The binder covers a surface of the ChsH2 C-terminal OB-fold domain-containing protein made largely of beta strands. Hydrophobic side chains lie across these strands, with aromatic and charged residues around them. The starting design, an 84-residue helical minibinder, meets this surface with its second and third helices and the loop between them.

Target sequence: MTDQGQGQSQSRTPLAQAPARSPSPYSIYLGHLREGRLAYQYSPAADKAVFFPRVLCPYTGEDCLEWRVSSGAGTVYSTSVVHPRKGDPYNVALIDCDEGFRLMSRVEGLPAADVAIGLRVRFQVHAPDAEDDDPYPVFTPAVSTPAASSPSAFTPAE

Starting binder: GDDDDDDENFKMITGIMKMINIAKEIKETGDKKALKKLKKDFRKFIKKFLKYMAKKMKSKFMLEEFWEFMDMIEELDELIEALN

Co-folded model of the target and the binder:
Amino acid sequence: MTDQGQGQSQSRTPLAQAPARSPSPYSIYLGHLREGRLAYQYSPAADKAVFFPRVLCPYTGEDCLEWRVSSGAGTVYSTSVVHPRKGDPYNVALIDCDEGFRLMSRVEGLPAADVAIGLRVRFQVHAPDAEDDDPYPVFTPAVSTPAASSPSAFTPAE
Amino acid sequence: GDDDDDDENFKMITGIMKMINIAKEIKETGDKKALKKLKKDFRKFIKKFLKYMAKKMKSKFMLEEFWEFMDMIEELDELIEALN
């Protein structure tokens, strides 16, 4: 009720004083992923997004980082195709999220070689097959390439 | 093995730091041909970096190492953008 200029969430007041076993920043990040959210941290002092989860602000050295949730929108900054000894080639990429942080991920939903720098993408959560494994972010094209017209729409009277 | 990962890590750190120094030199000289070459070398470096890190994702990453590279990549990207 008192101060509303600090990012848009009242829950940014310190988490209820956790006992000596406060969750690690990585555990907090994973908690968001399990709920379908791509969380990142923000440094008010630097006015910059911070990714990957950490305790201390890399700009000030102080415990001032605030949790935020990304829109999930981003752009491919760089991409490469990995050719494993076994299995199909796959894409790895650096994604620039619109909030100003960068992460490594994979772009799915098109052939690995077709992922291009500048492609607009959208976050999704990859839930691992085994329940003990951690989820992780993946991305898909934000705008699908228009599908070719149905063959029936063109088929001549032949 | 783990020992091979340390060698690759060192070579990658050395490579990105060399490119950062080259960008700082170009800032003083204004050499546009060197800038074009630097942009090309940086793009090649990032592709190698992605492949290197993809192998580590299969082996569970050490997050601290990843962030060191990301900080340097961001620094170089900002230097190059300022030179355009």

All structures and binding effects here are computed rather than measured, and they may be mistaken. Each variant carries substitutions in the binder and is compared with the current lead, initially the starting design.

## Variant 1: positions 50 and 77

With leucine 50 to valine and aspartate 77 to serine, the target is predicted to be bound far more weakly. No reliable docked structure emerges. In the lead, the binder's Leu50 sits among the target's Ser78 to Ser80, Val92 to Leu94, and Met104. Its Asp77 hydrogen-bonds to target Tyr77 and pairs with Arg102. Shortening both side chains probably weakens a hydrophobic and a polar anchor at once.

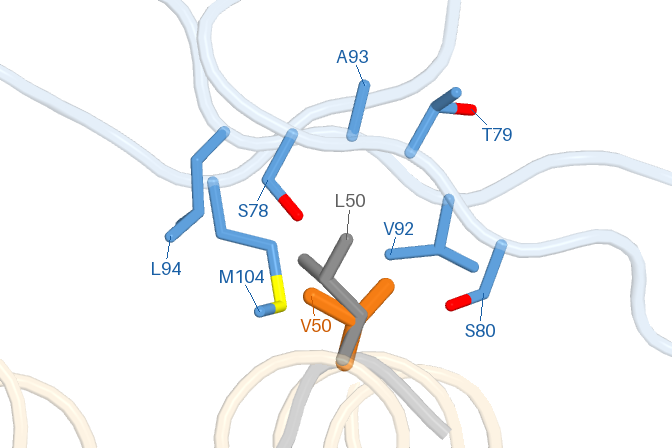
Leucine 50 to valine near target Ser80, Val92, Leu94 and Met104, with the old side chain gray, the new one orange and target residues blue. Dashes in these pictures mark polar contacts in a single prediction; some don't hold up in repeat predictions, and the text doesn't count them.

## Variant 2: positions 42 and 70

Changing phenylalanine 42 to tyrosine and methionine 70 to phenylalanine leaves predicted affinity about the same. Position 42 stays peripheral, grazing target Tyr77 and now Arg102. The ring at 70 keeps target Leu94 and trades Arg102 for Phe52 and Met104, while the binder's Phe66 loses Met104. The packing seems rearranged without net benefit, and the lead stands.

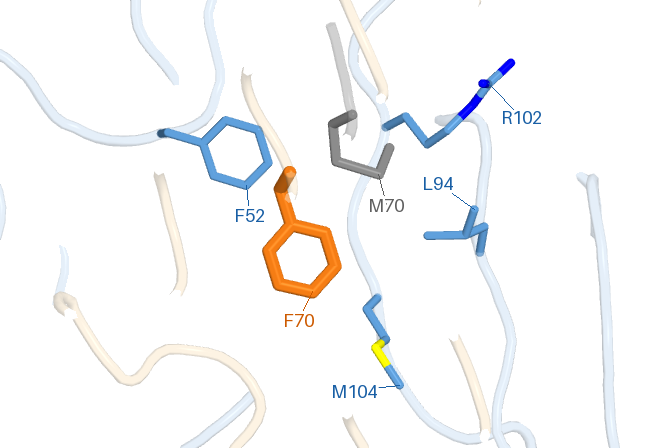
Methionine 70 to phenylalanine beside target Phe52, Leu94, Arg102 and Met104.

## Variant 3: positions 46 and 59

Once isoleucine 46 to leucine and serine 59 to lysine are introduced, binding is expected to increase. Leu46, on the second helix, keeps target Tyr77 and adds Ser78. In the loop, where serine had no consistent partner, Lys59 reaches target Tyr136, plausibly laying its long aliphatic stem against the ring. Either could explain the gain, and both enter the lead.

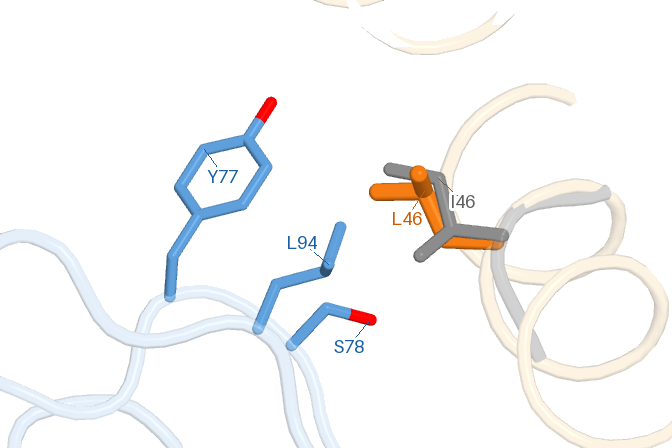
Isoleucine 46 to leucine beside target Tyr77, Ser78 and Leu94.

## Variant 4: positions 63 and 66

Leucine 63 to serine with phenylalanine 66 to methionine gives a better predicted binder. Leu63 has no stable contact in the current lead, and Ser63 only brushes target Phe52. Met66 keeps target Met104 but gives up Phe52.

The binder's loop gains more: Lys60 pairs with target Asp134, Phe61 meets Ser105, and Met62 meets Tyr29. Smaller or more flexible neighbors may let the loop settle against the target. Both substitutions are kept.

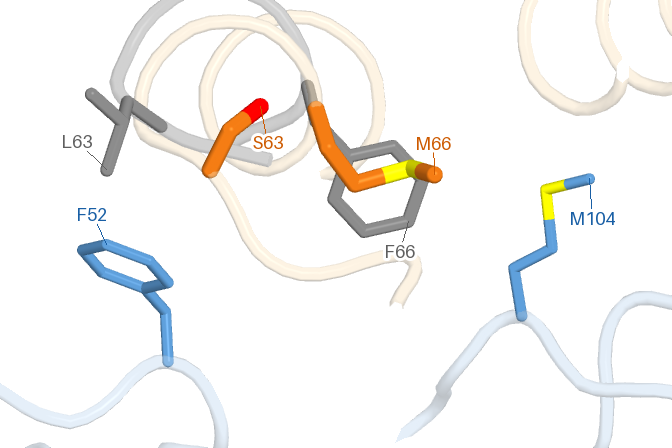
Phenylalanine 66 to methionine and leucine 63 to serine near target Phe52 and Met104.

## Variant 5: positions 50 and 62

The prediction is that leucine 50 to phenylalanine with methionine 62 to alanine severely hinders recognition. Met62 nestles among the target's Tyr26, Tyr29, Phe51, Phe52 and Pro53, and alanine loses this whole cluster. Phe50 keeps leucine's partners, but the binder's Leu46 loses its packing and Lys47 its hydrogen bond to the target's Thr79 backbone. The ring may be wedging the helix away, so either change could be costly.

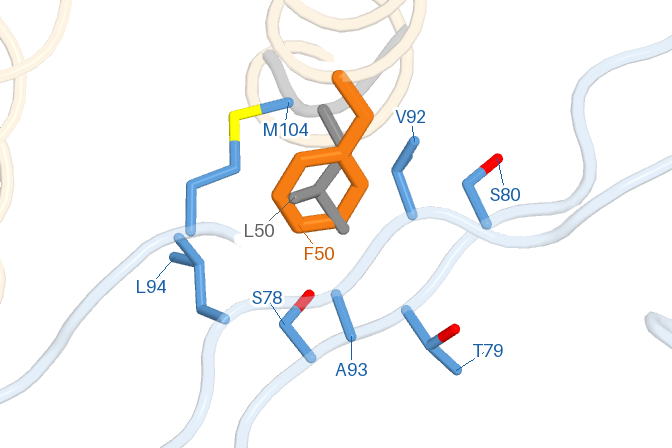
Leucine 50 to phenylalanine among target Ser78, Thr79, Ser80, Val92, Ala93, Leu94 and Met104.

## Variant 6: position 53

Following methionine 53 to phenylalanine, the target is expected to be bound better than by the current lead. Both side chains rest on target Met104, and the binder's Phe49 now reaches Leu94 too. A rigid aromatic face is a good partner for methionine and may firm up the surrounding packing. As the only change, Phe53 earns the credit and joins the lead.

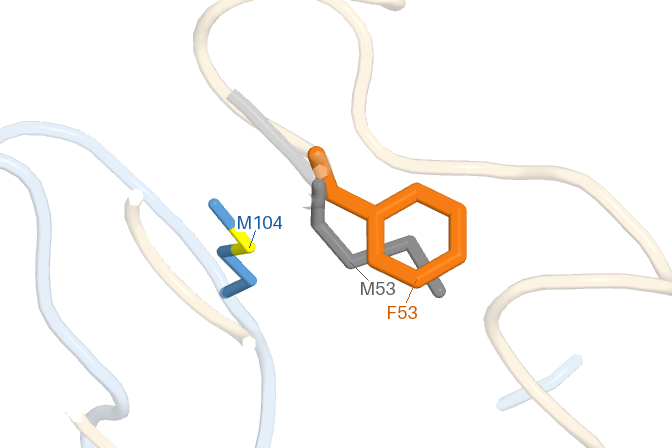
Methionine 53 to phenylalanine against target Met104.

## Variant 7: positions 59 and 61

Changing lysine 59 to arginine and phenylalanine 61 to isoleucine sharply compromises predicted affinity. Phe61 lies along the target strand from Met104 to Arg106, whereas Ile61 only skims Tyr26 and Asp134. Arg59 hardly reaches target Tyr136. The binder also loses Lys60's salt bridge and some of Met62's packing, which suggests that the loop as a whole is unseated.

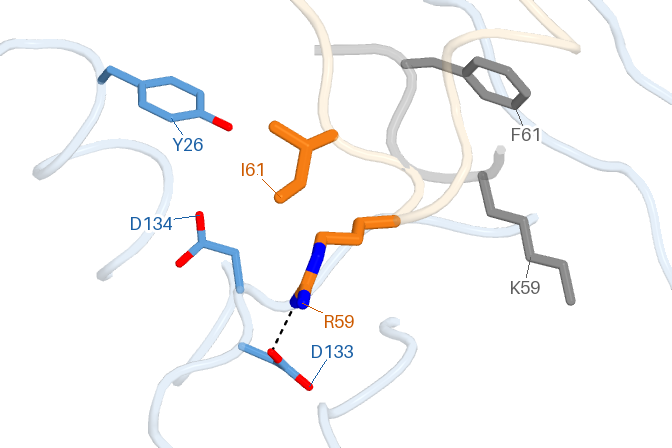
Lysine 59 to arginine and phenylalanine 61 to isoleucine, with the old binder laid onto the new pose, near target Tyr26, Asp133 and Asp134.

## Variant 8: positions 42 and 70

Once phenylalanine 42 to methionine and methionine 70 to phenylalanine are made, binding is expected to fall steeply. The contacts do not explain this: position 42 still grazes target Tyr77, and 70 still meets Leu94, Arg102 and Leu103. Phe70 was tolerated alongside Tyr42 in an earlier lead, so the cause may be the lost ring at 42 or the changed surroundings of 70.

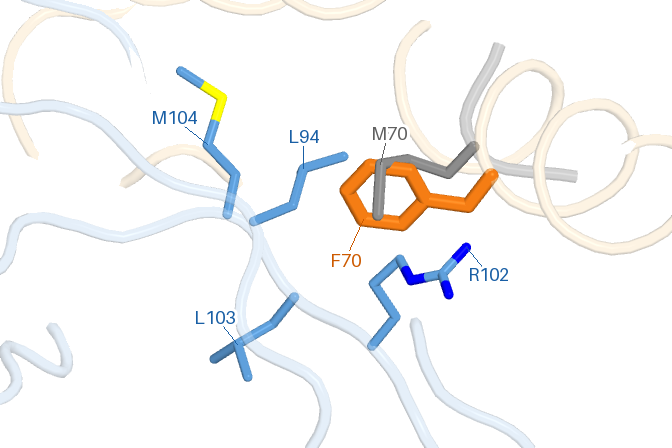
Methionine 70 to phenylalanine beside target Leu94, Arg102, Leu103 and Met104.

## Variant 9: positions 49 and 70

Phenylalanine 49 to leucine with methionine 70 to tyrosine makes a much worse predicted binder. Leu49 no longer reaches target Leu94. Tyr70 also leaves Leu94, along with Arg102, while gaining Phe52 and a hydrogen bond to the target's Met104 backbone. The binder's Lys60 loses its salt bridge as well. The new hydrogen bond apparently cannot offset these losses.

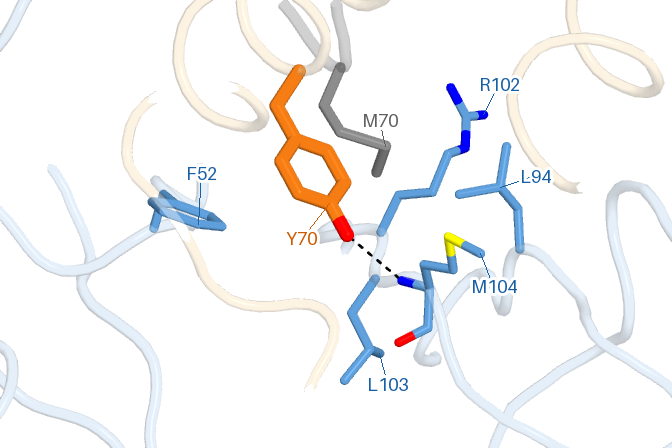
Methionine 70 to tyrosine among target Phe52, Leu94, Arg102, Leu103 and Met104.

## Variant 10: positions 53 and 67

Modelling suggests that phenylalanine 53 to leucine with tryptophan 67 to tyrosine greatly impairs recognition. Both keep their target partners, Met104 for Leu53 and Phe51 and Phe52 for Tyr67, though with smaller side chains. The binder's Phe49 loses target Leu94, the contact that arrived with Phe53, and Lys60 loses Asp134. This fits a supporting role for the ring at 53, although Tyr67 may share the blame.

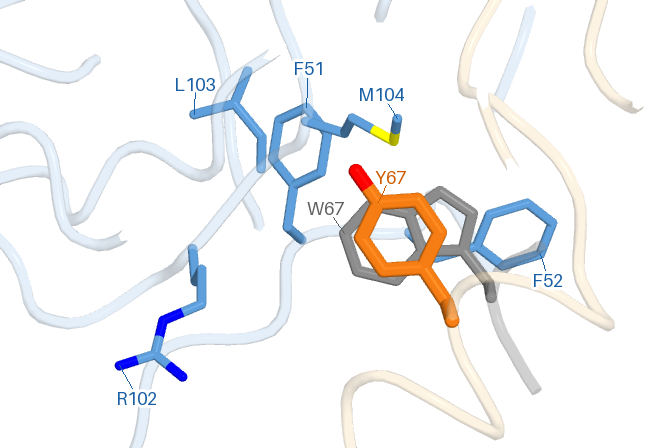
Tryptophan 67 to tyrosine near target Phe51, Phe52, Arg102, Leu103 and Met104.

## Variant 11: positions 51 and 54

Following lysine 51 to methionine and alanine 54 to isoleucine, the target is predicted to be bound much less well. Position 51 moves from target Ser80 to Val82, and Ile54 adds Met104 to alanine's contact with Val92. Further contacts appear elsewhere, so lost partners hardly explain the drop. Possibly a branched side chain is too bulky where the helix lies close to the strands.

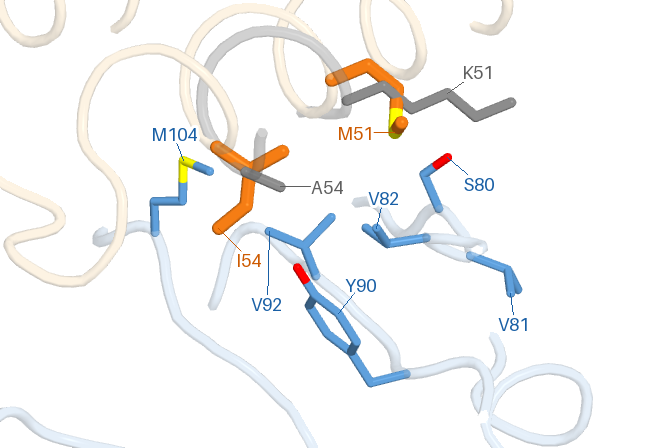
Alanine 54 to isoleucine and lysine 51 to methionine near target Ser80, Val82, Val92 and Met104.

## Variant 12: positions 13 and 51

Changing isoleucine 13 to methionine and lysine 51 to isoleucine boosts predicted affinity. Position 13, on the first helix, has no lasting target contact in either form. Ile51 only lightly touches target Ser80 and Val81, where lysine rested on Ser80. The contacts offer no clear reason, though removing a charge here or repacking the binder might help. Both go into the lead.

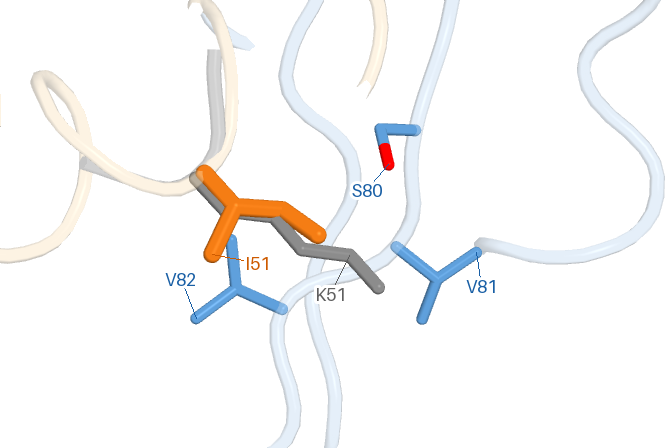
Lysine 51 to isoleucine beside target Ser80, Val81 and Val82.

## Variant 13: positions 58 and 67

With lysine 58 to proline and tryptophan 67 to glutamate in place, binding is expected to stay about level. Pro58 preserves the backbone hydrogen bond to target Arg106. Glu67 gives up target Phe51, keeps Phe52 and forms a salt bridge with Arg54, while the binder's Met66 and Met70 also meet Phe52. These gains may compensate for the missing indole ring. The lead is unchanged.

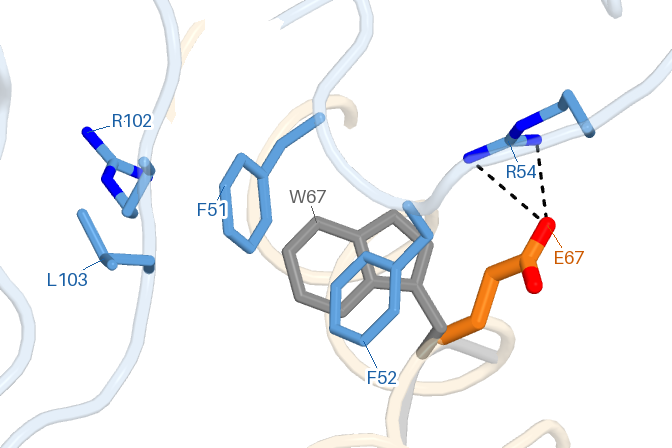
Tryptophan 67 to glutamate near target Phe51, Phe52 and Arg54.

## Variant 14: positions 43 and 58

Arginine 43 to glutamine with lysine 58 to proline brings no real change in predicted binding. Arg43 has no regular partner, and Gln43 merely grazes target Ile117. Pro58 again keeps the bond to target Arg106, consistent with an interaction that needs only the backbone, and again the binder's Lys55 loses target Val82. Neither substitution is kept.

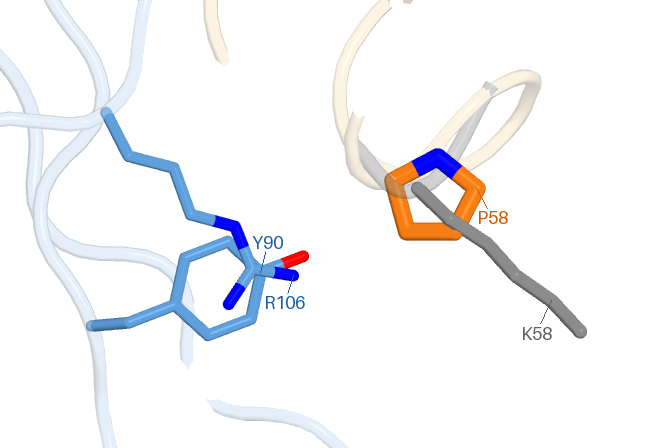
Lysine 58 to proline near target Tyr90 and Arg106.

## Variant 15: positions 3 and 61

The calculations suggest that aspartate 3 to proline with phenylalanine 61 to tryptophan hinders recognition. Position 3 is away from the interface. Trp61 keeps target Val92 and Met104 but exchanges Ser105 for Tyr136, so the larger ring may fit less snugly along the strand.

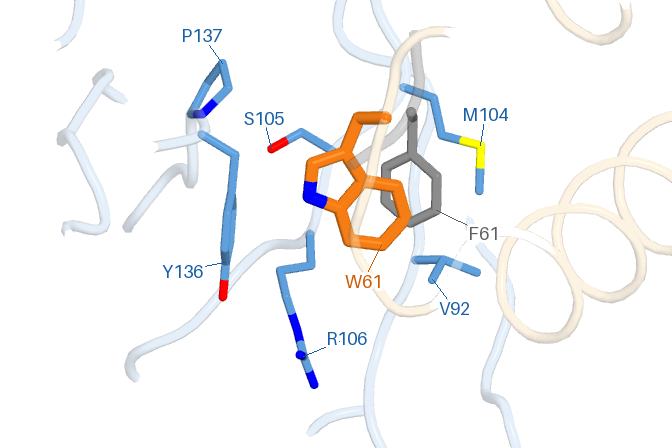
Phenylalanine 61 to tryptophan among target Val92, Met104, Ser105, Arg106 and Tyr136.

## Variant 16: positions 61 and 78

Following phenylalanine 61 to tryptophan and glutamate 78 to lysine, the target is predicted to be bound worse than by the current lead. Trp61 leaves target Val92, Met104 and Ser105 for Arg106 and Tyr136, and the binder's Lys59 loses Tyr136. On the third helix, Lys78 replaces a salt bridge to target Lys48 with a likely repulsion. Both changes could contribute.

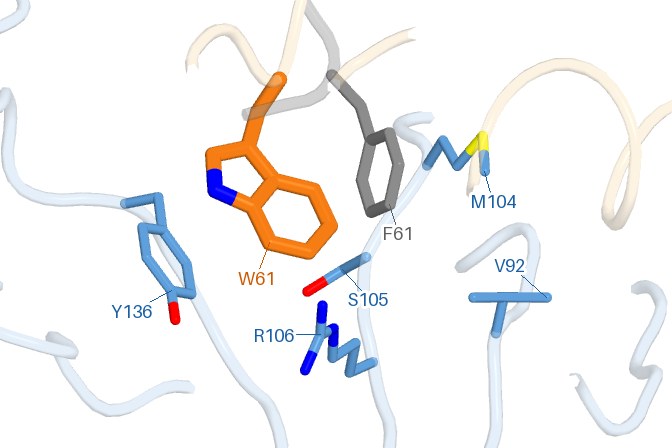
Phenylalanine 61 to tryptophan near target Val92, Met104, Ser105, Arg106 and Tyr136.

## The resulting design

The best design is variant 12, predicted to bind far better than the start, with a confidently modelled interface. It carries Met13, Leu46, Ile51, Phe53, Lys59, Ser63 and Met66.

Final binder: GDDDDDDENFKMMTGIMKMINIAKEIKETGDKKALKKLKKDFRKFLKKFLIYFAKKMKKKFMSEEMWEFMDMIEELDELIEALN

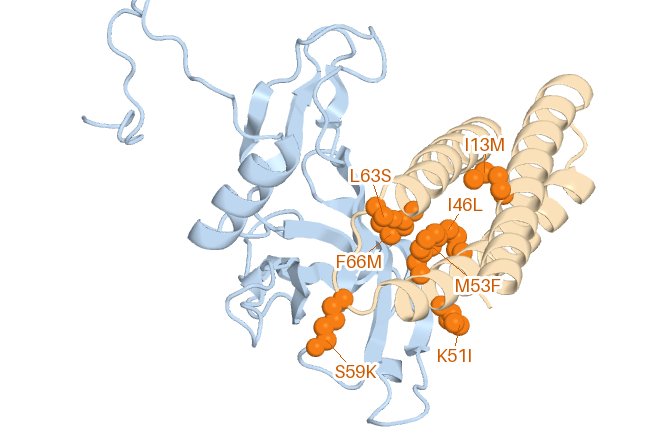
The final complex, with the target pale blue, the binder pale orange and side chains that differ from the start as orange spheres.

## What the target wants

The predictions favor a closely fitted hydrophobic patch over the target's Val92, Leu94 and Met104. The binder supplies Leu50 at the center, Phe49 and Phe53 alongside, a small Ala54, and flexible methionines at 66 and 70, with Leu46 reaching target Tyr77. Only Phe53 is tested alone, so the other preferences are inferences.

In the binder's loop, the predictions favor phenylalanine at 61 against the strands, methionine at 62 in the target's aromatic cluster, and lysine at 59 near target Tyr136. Around the rim they favor complementary charges, with binder Asp77 facing target Arg102 and binder Glu78 facing target Lys48. Position 58 tolerates proline, and alongside it position 67 accepts glutamate in place of tryptophan.

They argue against resizing Leu50 or Phe61, shrinking Phe49, Phe53 or Met62, enlarging Ala54, and removing the acids at 77 and 78. Extra contacts alone do not ensure better predicted binding, especially when they displace existing packing.